# Nanobody variants against a Rhodopirellula sulfur carrier protein

Target, the molybdopterin synthase sulfur carrier subunit from Rhodopirellula: MNEPRSIEVLLFAGASEAADGADRVIVQSHENTTASDLMKQLADQYAALAPLAQRSRLAIDQKYVSPSHVIQPGAEVALIPPVSGG

Starting binder, a 123-residue nanobody: QLQLVESGGGLVQAGGSLRLSCTASGFSTYMGWFRQGPGKEREFVASIIWNIDRTYYADSVKGRFTISRDNAKNTLYLQMNSLKSEDTAVYYCAAITGNLVRNYRRESSYDYWGKGTRVTVSS

The predicted pose of the binder on its target:
């Protein structure tokens, strides 16, 4: 079993609004979590974010990553919602 | 009820160093340090997520202060280097126990507070 690990996910725009104005959320996760794992964990743990998460991407250290990308300790993680009309 | 106990304050010469400690009685997801100087409002100093290496600092302390933690001891640290007279304040440990965090720089976002430890920097 991988060791438990919390991951901070920054929230912007519609993601922040969906989280009642929070600018970040703490996701309970584990060592060696991939981007796809983290997205699933975020959606499972925070129902208010689940619909938006399906249409969003994770940015790690300000770059989009593949679903299999392993999130390193100390990495900056952000949930990037789609640009909805503007 | 989460209890927070600060220690390590005292008198130090400008340019010197001091390390503050805050022992927590239980789990919290987000912890930080605030300070209140004479005649001033309480202001954000630094914060860290419990069990994560992600840290945040007020601009006035960046490069001089380091926040860190010891999860085995439930203890939060603030290493203060290159101290200035402007750093004179009562320093408070604070915690957020929820997982949705609003504006970690505002004191109203924190649920639990220690009683503070006084730091005096003499010129």
């Amino acid at each position: 079993m991988n060791e438990p690990r919390s991951i901070e996910v920054l929230l912007f725009a519609g993601a922040s609004e969906a989280a009642d104005g929070a600018d970040r959320v703490i996701v309970q996760s584990h060592e060696n979590t991939t981007a796809s794992d983290l997205m699933k964990q975020l959606a499972d743990q925070y129902a208010a974010l689940a619909p938006l998460a399906q249409r969003s991407r994770l940015a790690i250290d300000q770059k989009y990553v593949s679903p299999s990308h392993v999130i390193q300790p100390g990495a900056e993680v952000a949930l990037i919602p789609p640009v909805s009309g503007g | 009820q989460l209890q927070l106990v600060e220690s390590g304050g005292g008198l130090v010469q400008a340019g010197g160093s001091l390390r503050l400690s805050c022992t927590a009685s239980g789990f919290s997801t987000y912890m930080g340090w605030f300070r209140q100087g004479p005649g001033k409002e309480r202001e954000f100093v630094a914060s860290i997520i419990w069990n994560i290496d992600r840290t945040y600092y007020a601009d006035s302390v960046k490069g001089r202060f380091t926040i860190s933690r010891d999860n085995a001891k439930n203890t939060l640290y603030l290493q203060m280097n290159s101290l200035k007279s402007e750093d004179t304040a009562v320093y408070y440990c604070a915690a957020i126990t929820g997982n949705l965090v609003r504006n970690y720089r505002r004191e109203s976002s924190y649920d639990y507070w220690g009683k503070g430890t006084r730091v005096t920097v003499s010129s």

The site centred on two target strands, one carrying S6 and E8 and the other R24, V25 and I26, flanked by loop residues including D20, A22 and Y46. The binder's CDR2 region (I49 to Y56) lay mainly over the first strand. In its CDR3, N99 and V101 made backbone hydrogen bonds along the second. Numbering is sequential along each chain and follows no antibody scheme.

All structures and binding outcomes were computed, and none was measured. Each step mutated the current lead, the best design up to that point.

## 1. L100→G

Under L100→G, predicted affinity moved downward. Binder L100 had rested against target A22, V25 and Y46, and the glycine variant could not be placed reliably. Glycine removes a hydrophobic side chain and loosens the backbone, either of which may have hurt. The starting design remained the current lead.

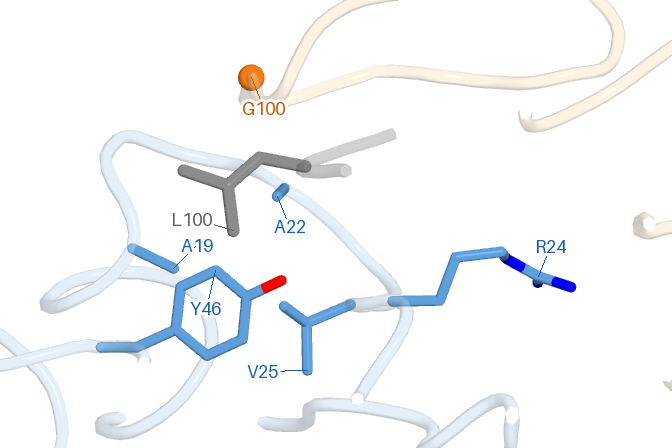
L100→G laid onto the earlier pose, with the old side chain gray, the new residue orange and target residues including A22, V25 and Y46 blue. Only one of the repeated predictions is pictured each time, with dashes for its possible hydrogen bonds; the text counts only contacts that most of the models share.

## 2. N51→L and L100→F

In silico, N51→L with L100→F lowered affinity for the target. Binder N51 had only grazed target S6, while binder L100 had covered target A22, V25 and Y46. No dependable pose emerged. A rigid ring may have fitted that patch poorly, but the effects of the two mutations could not be separated.

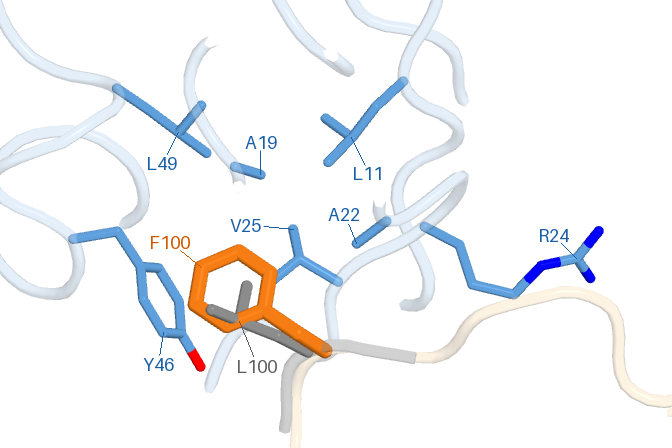
L100→F among target residues including A22, V25, Y46 and L49.

## 3. Y30→W and L100→I

The prediction for Y30→W with L100→I was reduced affinity. Binder Y30 had brushed target E8, R24 and I26, and the variant had no trustworthy pose for comparison. Isoleucine kept binder position 100 hydrophobic, so its branching near the backbone, the bulk of tryptophan, or both may have been responsible.

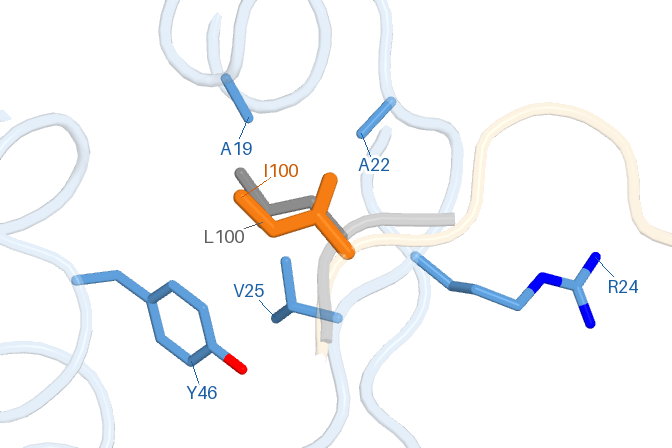
L100→I beside target A22, V25 and Y46.

## 4. Y30→L

For the Y30→L variant, computed affinity improved, and it became the current lead. Tyrosine's marginal contacts with target E8, R24 and I26 gave way to a leucine with no persistent contact, and binder R54 stopped touching target E76. These losses did not explain the gain. A smaller side chain possibly left neighbouring loops more room to settle.

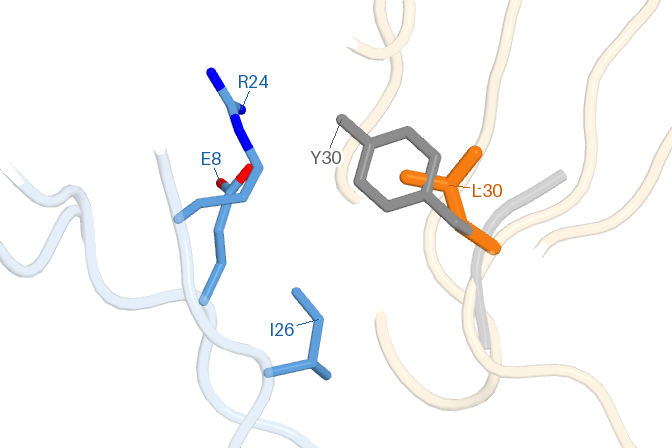
Y30→L near target E8, R24 and I26.

## 5. N51→Q and N99→T

According to the structural model, N51→Q with N99→T increased binding, and both were carried forward. The binder's longer Q51 formed a hydrogen bond with target S6, which asparagine had scarcely reached. Binder T99 kept the backbone pairing with target I26 and the hydrogen bond to target Y46, while its packing moved from Y46 to I26. Threonine favors extended backbones and may have suited this pairing, although either mutation could have contributed.

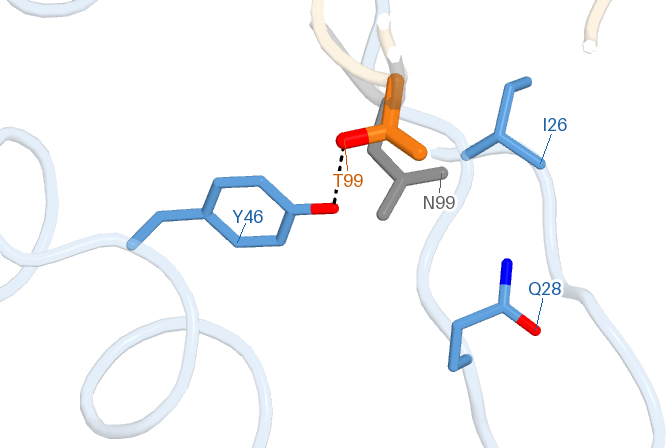
N99→T beside target I26, Q28 and Y46.

## 6. D53→G and T99→N

The variant with D53→G and T99→N was predicted to engage the target far less strongly than the current lead. Binder position 53 had no stable contact before or after. Binder N99 retained the backbone pairing with target I26 and lay against target I26 and Y46, but lacked threonine's hydrogen bond to Y46. This step alone could not assign the loss to either mutation.

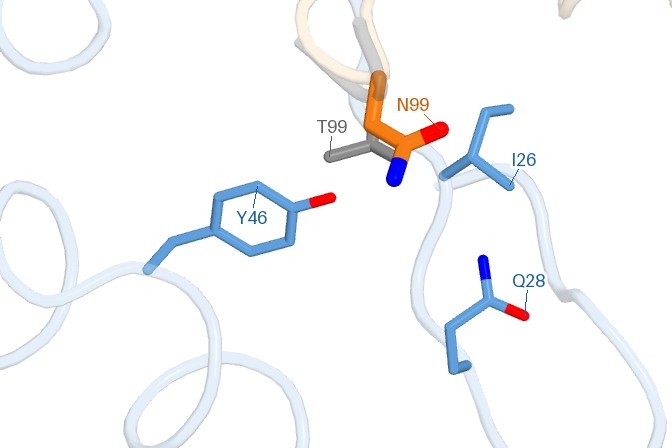
T99→N with target I26, Q28 and Y46.

## 7. T29→L and T99→N

Under T29→L and T99→N, modelled affinity fell sharply. Both binder threonines had leaned on target I26, and the variant found no reliable pose. Changing two neighbours of the same hydrophobic residue may have disturbed the fit along that strand.

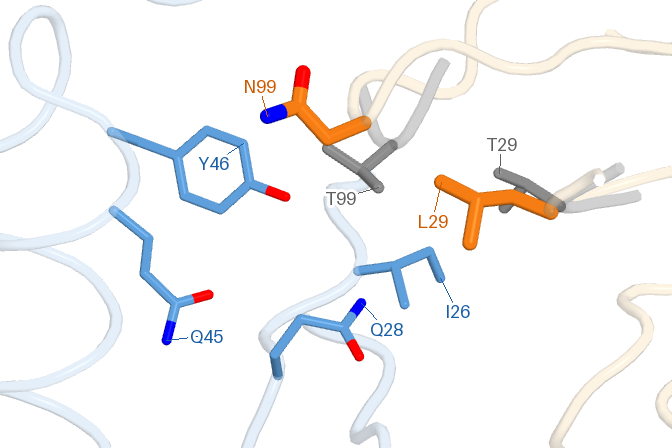
T99→N and T29→L around target I26, Q28, Q45 and Y46.

## 8. V101→E and R102→D

In silico, V101→E with R102→D greatly lowered affinity. Binder V101 had made backbone hydrogen bonds with target D23 and R24, while binder R102 had bonded to the backbone of target D20 and touched target G21. The variant could not be positioned with confidence. Two new carboxylates were plausibly repelled by a target loop that already held D20 and D23.

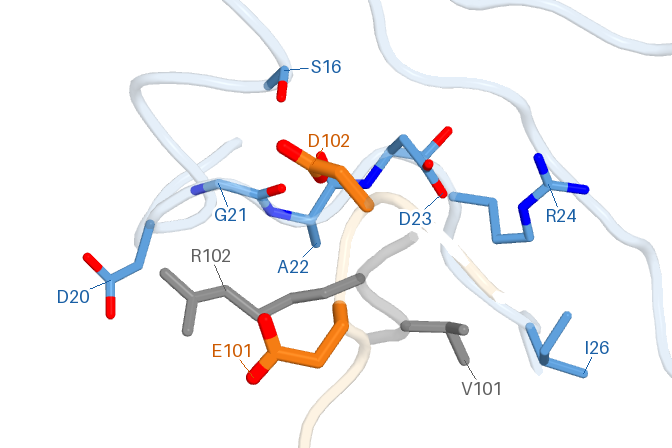
V101→E and R102→D laid onto the earlier pose, near target D20, G21, D23 and R24.

## 9. T99→L and Y104→G

The computed verdict on T99→L with Y104→G was a large loss of affinity. Leucine lacked the hydroxyl of binder T99, which had hydrogen-bonded to target Y46, and glycine removed the ring that had lain against target R24. Aromatic rings are good partners for arginine, so either loss could have mattered. No credible pose was available to inspect.

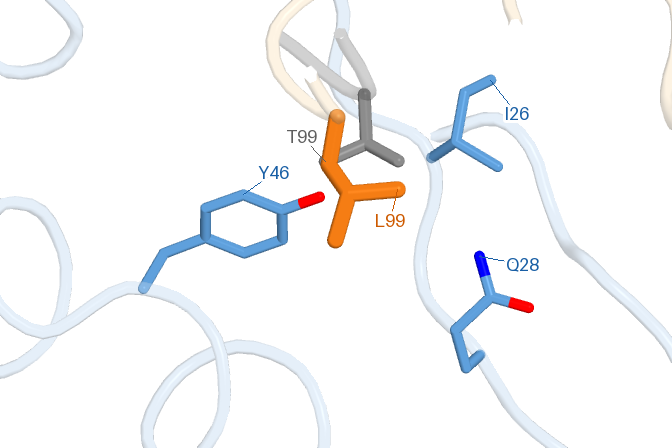
T99→L near target I26, Q28 and Y46.

## 10. T99→H and L100→W

For the variant with T99→H and L100→W, predicted affinity declined steeply. Binder T99 and L100 had fitted against target A22, V25, I26 and Y46, and their replacements gave no well-defined complex. Two adjacent rings may have been too bulky for a segment running so close to the target's backbone.

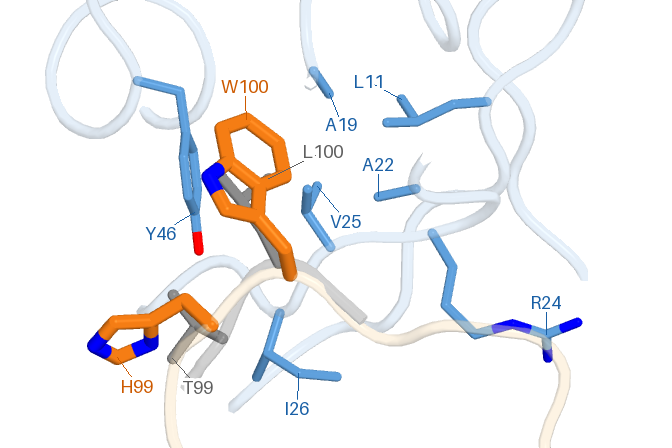
L100→W and T99→H among target A22, V25, I26 and Y46.

## 11. R102→K and Y104→T

According to the model, R102→K with Y104→T decreased binding by a wide margin. Binder R102 had contacted target D20 and G21, and binder Y104 had covered target R24. The variant's placement was uncertain. Lysine preserved the positive charge, which suggested that arginine's hydrogen-bonding geometry, the tyrosine ring, or both had been important.

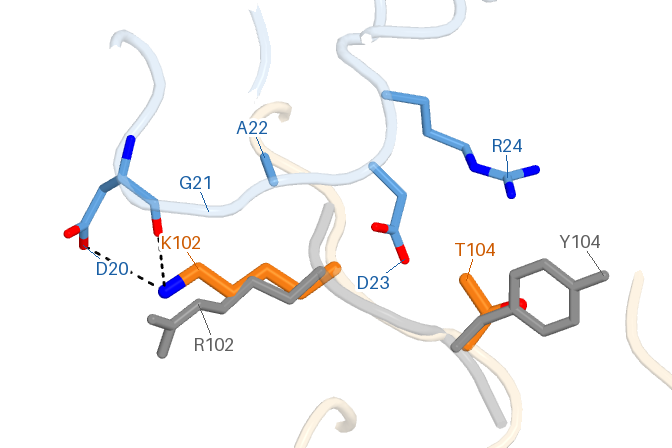
R102→K and Y104→T beside the target stretch from D20 to R24.

## 12. Y56→D and R102→G

The variant with Y56→D and R102→G was expected to bind much more weakly than the current lead. Binder Y56 had hydrogen-bonded to target E8 and R24, and binder R102 to the backbone of target D20. No convincing pose remained. Aspartate may have been too short for those bonds and repelled by target E8, while glycine had no side chain to reach the target loop.

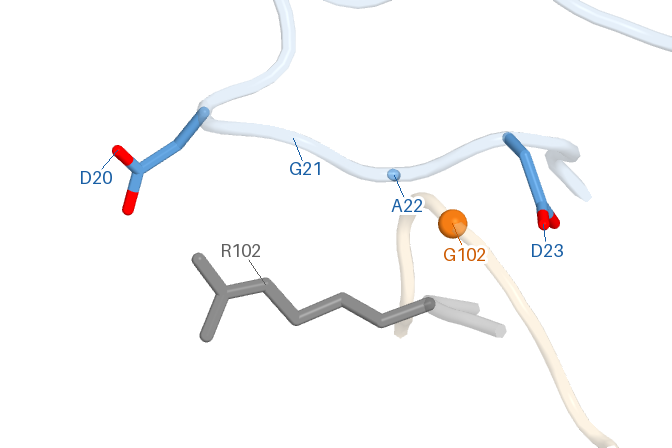
R102→G laid onto the earlier pose, beside target D20, G21, A22 and D23.

## 13. T99→N

Under T99→N alone, predicted affinity dropped a long way. The backbone pairing with target I26 survived, but the packing on I26 and the hydrogen bond to target Y46 gave way to simple contact with Y46. Binder L100 also lost touch with target A22.

This isolated threonine's advantage over asparagine in the current lead, and suggested that T99→N could have sufficed for the losses in steps 6 and 7. The branched threonine may have held the loop in shape better.

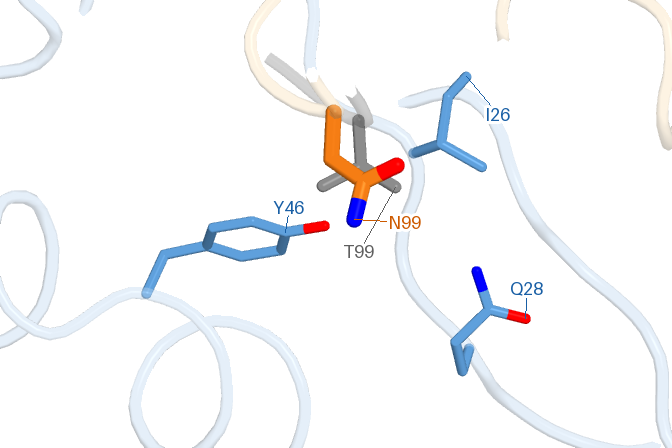
The single mutation T99→N beside target I26, Q28 and Y46.

## 14. R54→D and L100→Y

In silico, R54→D with L100→Y lowered affinity severely. Binder R54 had formed a salt bridge with target E8 and hydrogen bonds to the backbone of target G74 and A75. The variant took a different pose, with binder D54 just brushing target Y64 and binder Y100 against target P82, away from leucine's patch. Charge reversal beside target E8 and a larger ring at binder position 100 could each have disfavored the earlier arrangement.

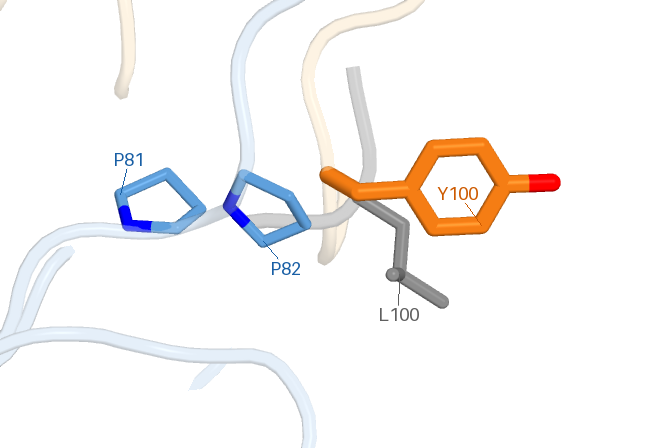
L100→Y near target P81 and P82, with the old binder laid onto the new pose.

## 15. Q51→D and D53→G

The prediction for Q51→D with D53→G was enhanced affinity, and this variant became the current lead. Binder D51 kept a hydrogen bond to target S6, added one to its backbone and packed against it. A short carboxylate is well suited to accepting bonds from a serine hydroxyl and a backbone amide. Binder G53, like the aspartate before it, made no lasting contact, but it may have eased the CDR2 turn, so neither mutation earned sole credit.

CDR3 also sat differently in this model. Binder T99 now paired with target Q28, and binder V101 with target I26. Binder R102 lost its bond to the backbone of target D20, a residue now held by binder R106.

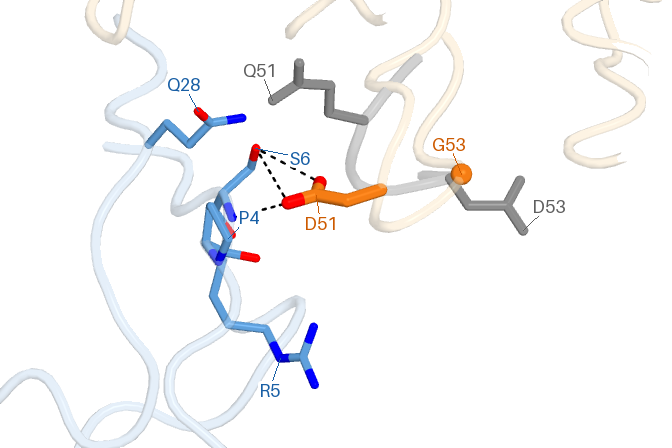
Q51→D and D53→G near target P4, R5, S6 and Q28.

## 16. R102→L and R106→H

For the variant with R102→L and R106→H, computed affinity declined heavily. Binder L102 kept arginine's contact with target Y46 and added target V25, and binder D51 gained contact with target R5. Binder H106, however, lost both the salt bridge to target D20 and the hydrogen bond to its backbone. Histidine is shorter and mostly neutral, so losing that charged anchor was a likely cause, though R102→L was not tested separately.

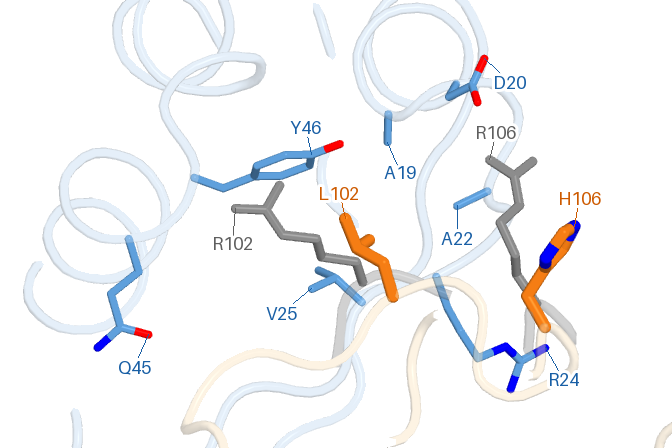
R102→L and R106→H among target D20, A22, V25 and Y46.

## 17. T29→L and T99→P

According to the structural model, T29→L with T99→P left binding about the same, and the current lead was retained. Binder L29 packed against target Q28, where threonine had only skimmed target S6 and Q28. Binder P99 kept the backbone bond with target Q28, stopped packing on it, and exchanged a hydrogen bond to target Q45 for packing. Proline has no amide hydrogen, so the backbone bond presumably used its carbonyl. Its ring may have restrained the loop much as threonine had.

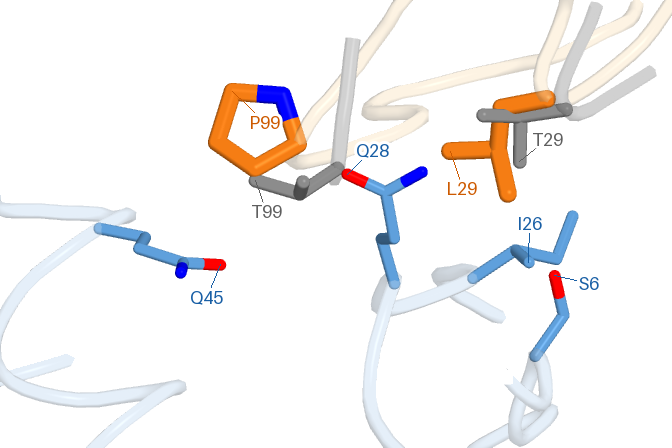
T99→P and T29→L beside target S6, I26, Q28 and Q45.

## The best design and what the target wants

The design from step 15 ranked highest, with predicted binding far better than the start. It carried Y30→L, N51→D, D53→G and N99→T.

Final binder: QLQLVESGGGLVQAGGSLRLSCTASGFSTLMGWFRQGPGKEREFVASIIWDIGRTYYADSVKGRFTISRDNAKNTLYLQMNSLKSEDTAVYYCAAITGTLVRNYRRESSYDYWGKGTRVTVSS

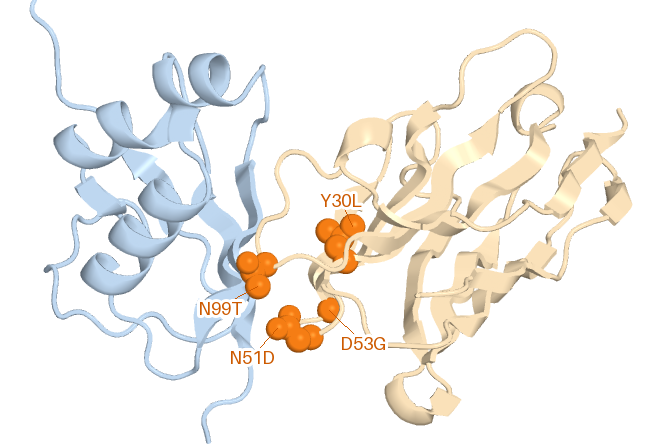
The whole final complex, with the target pale blue, the binder pale orange and the side chains that differ from the start as orange spheres.

The predictions favored a CDR3 whose backbone paired with the target strand, through binder positions 99 and 101 to target Q28 and I26. Position 99 appeared to suit a compact residue that restrains the backbone: threonine clearly beat asparagine, and proline was tolerated alongside T29→L. Leucine was preferred at binder position 100, finally against target Q45 and Y46. Every variant that replaced it ranked lower, although only glycine was tested alone.

Around that core, the favored binder offered a short hydrogen-bond acceptor at 51 for target S6, and arginines at 54 and 106 for target E8 and D20. Its tyrosines at 56 and 104 lay against target R24, and its R102 against target Y46. These preferences came from paired mutations and were less certain individually. At binder position 30, leucine was favored over tyrosine despite making no steady contact. Binder I49 and I52 added packing but were never varied.

The predictions disfavored variants that put acidic residues at binder positions 54, 56, 101 or 102, near the target's own carboxylates. They also went against asparagine at binder position 99, glycine or aromatic rings at 100, and removal of the ring at 104.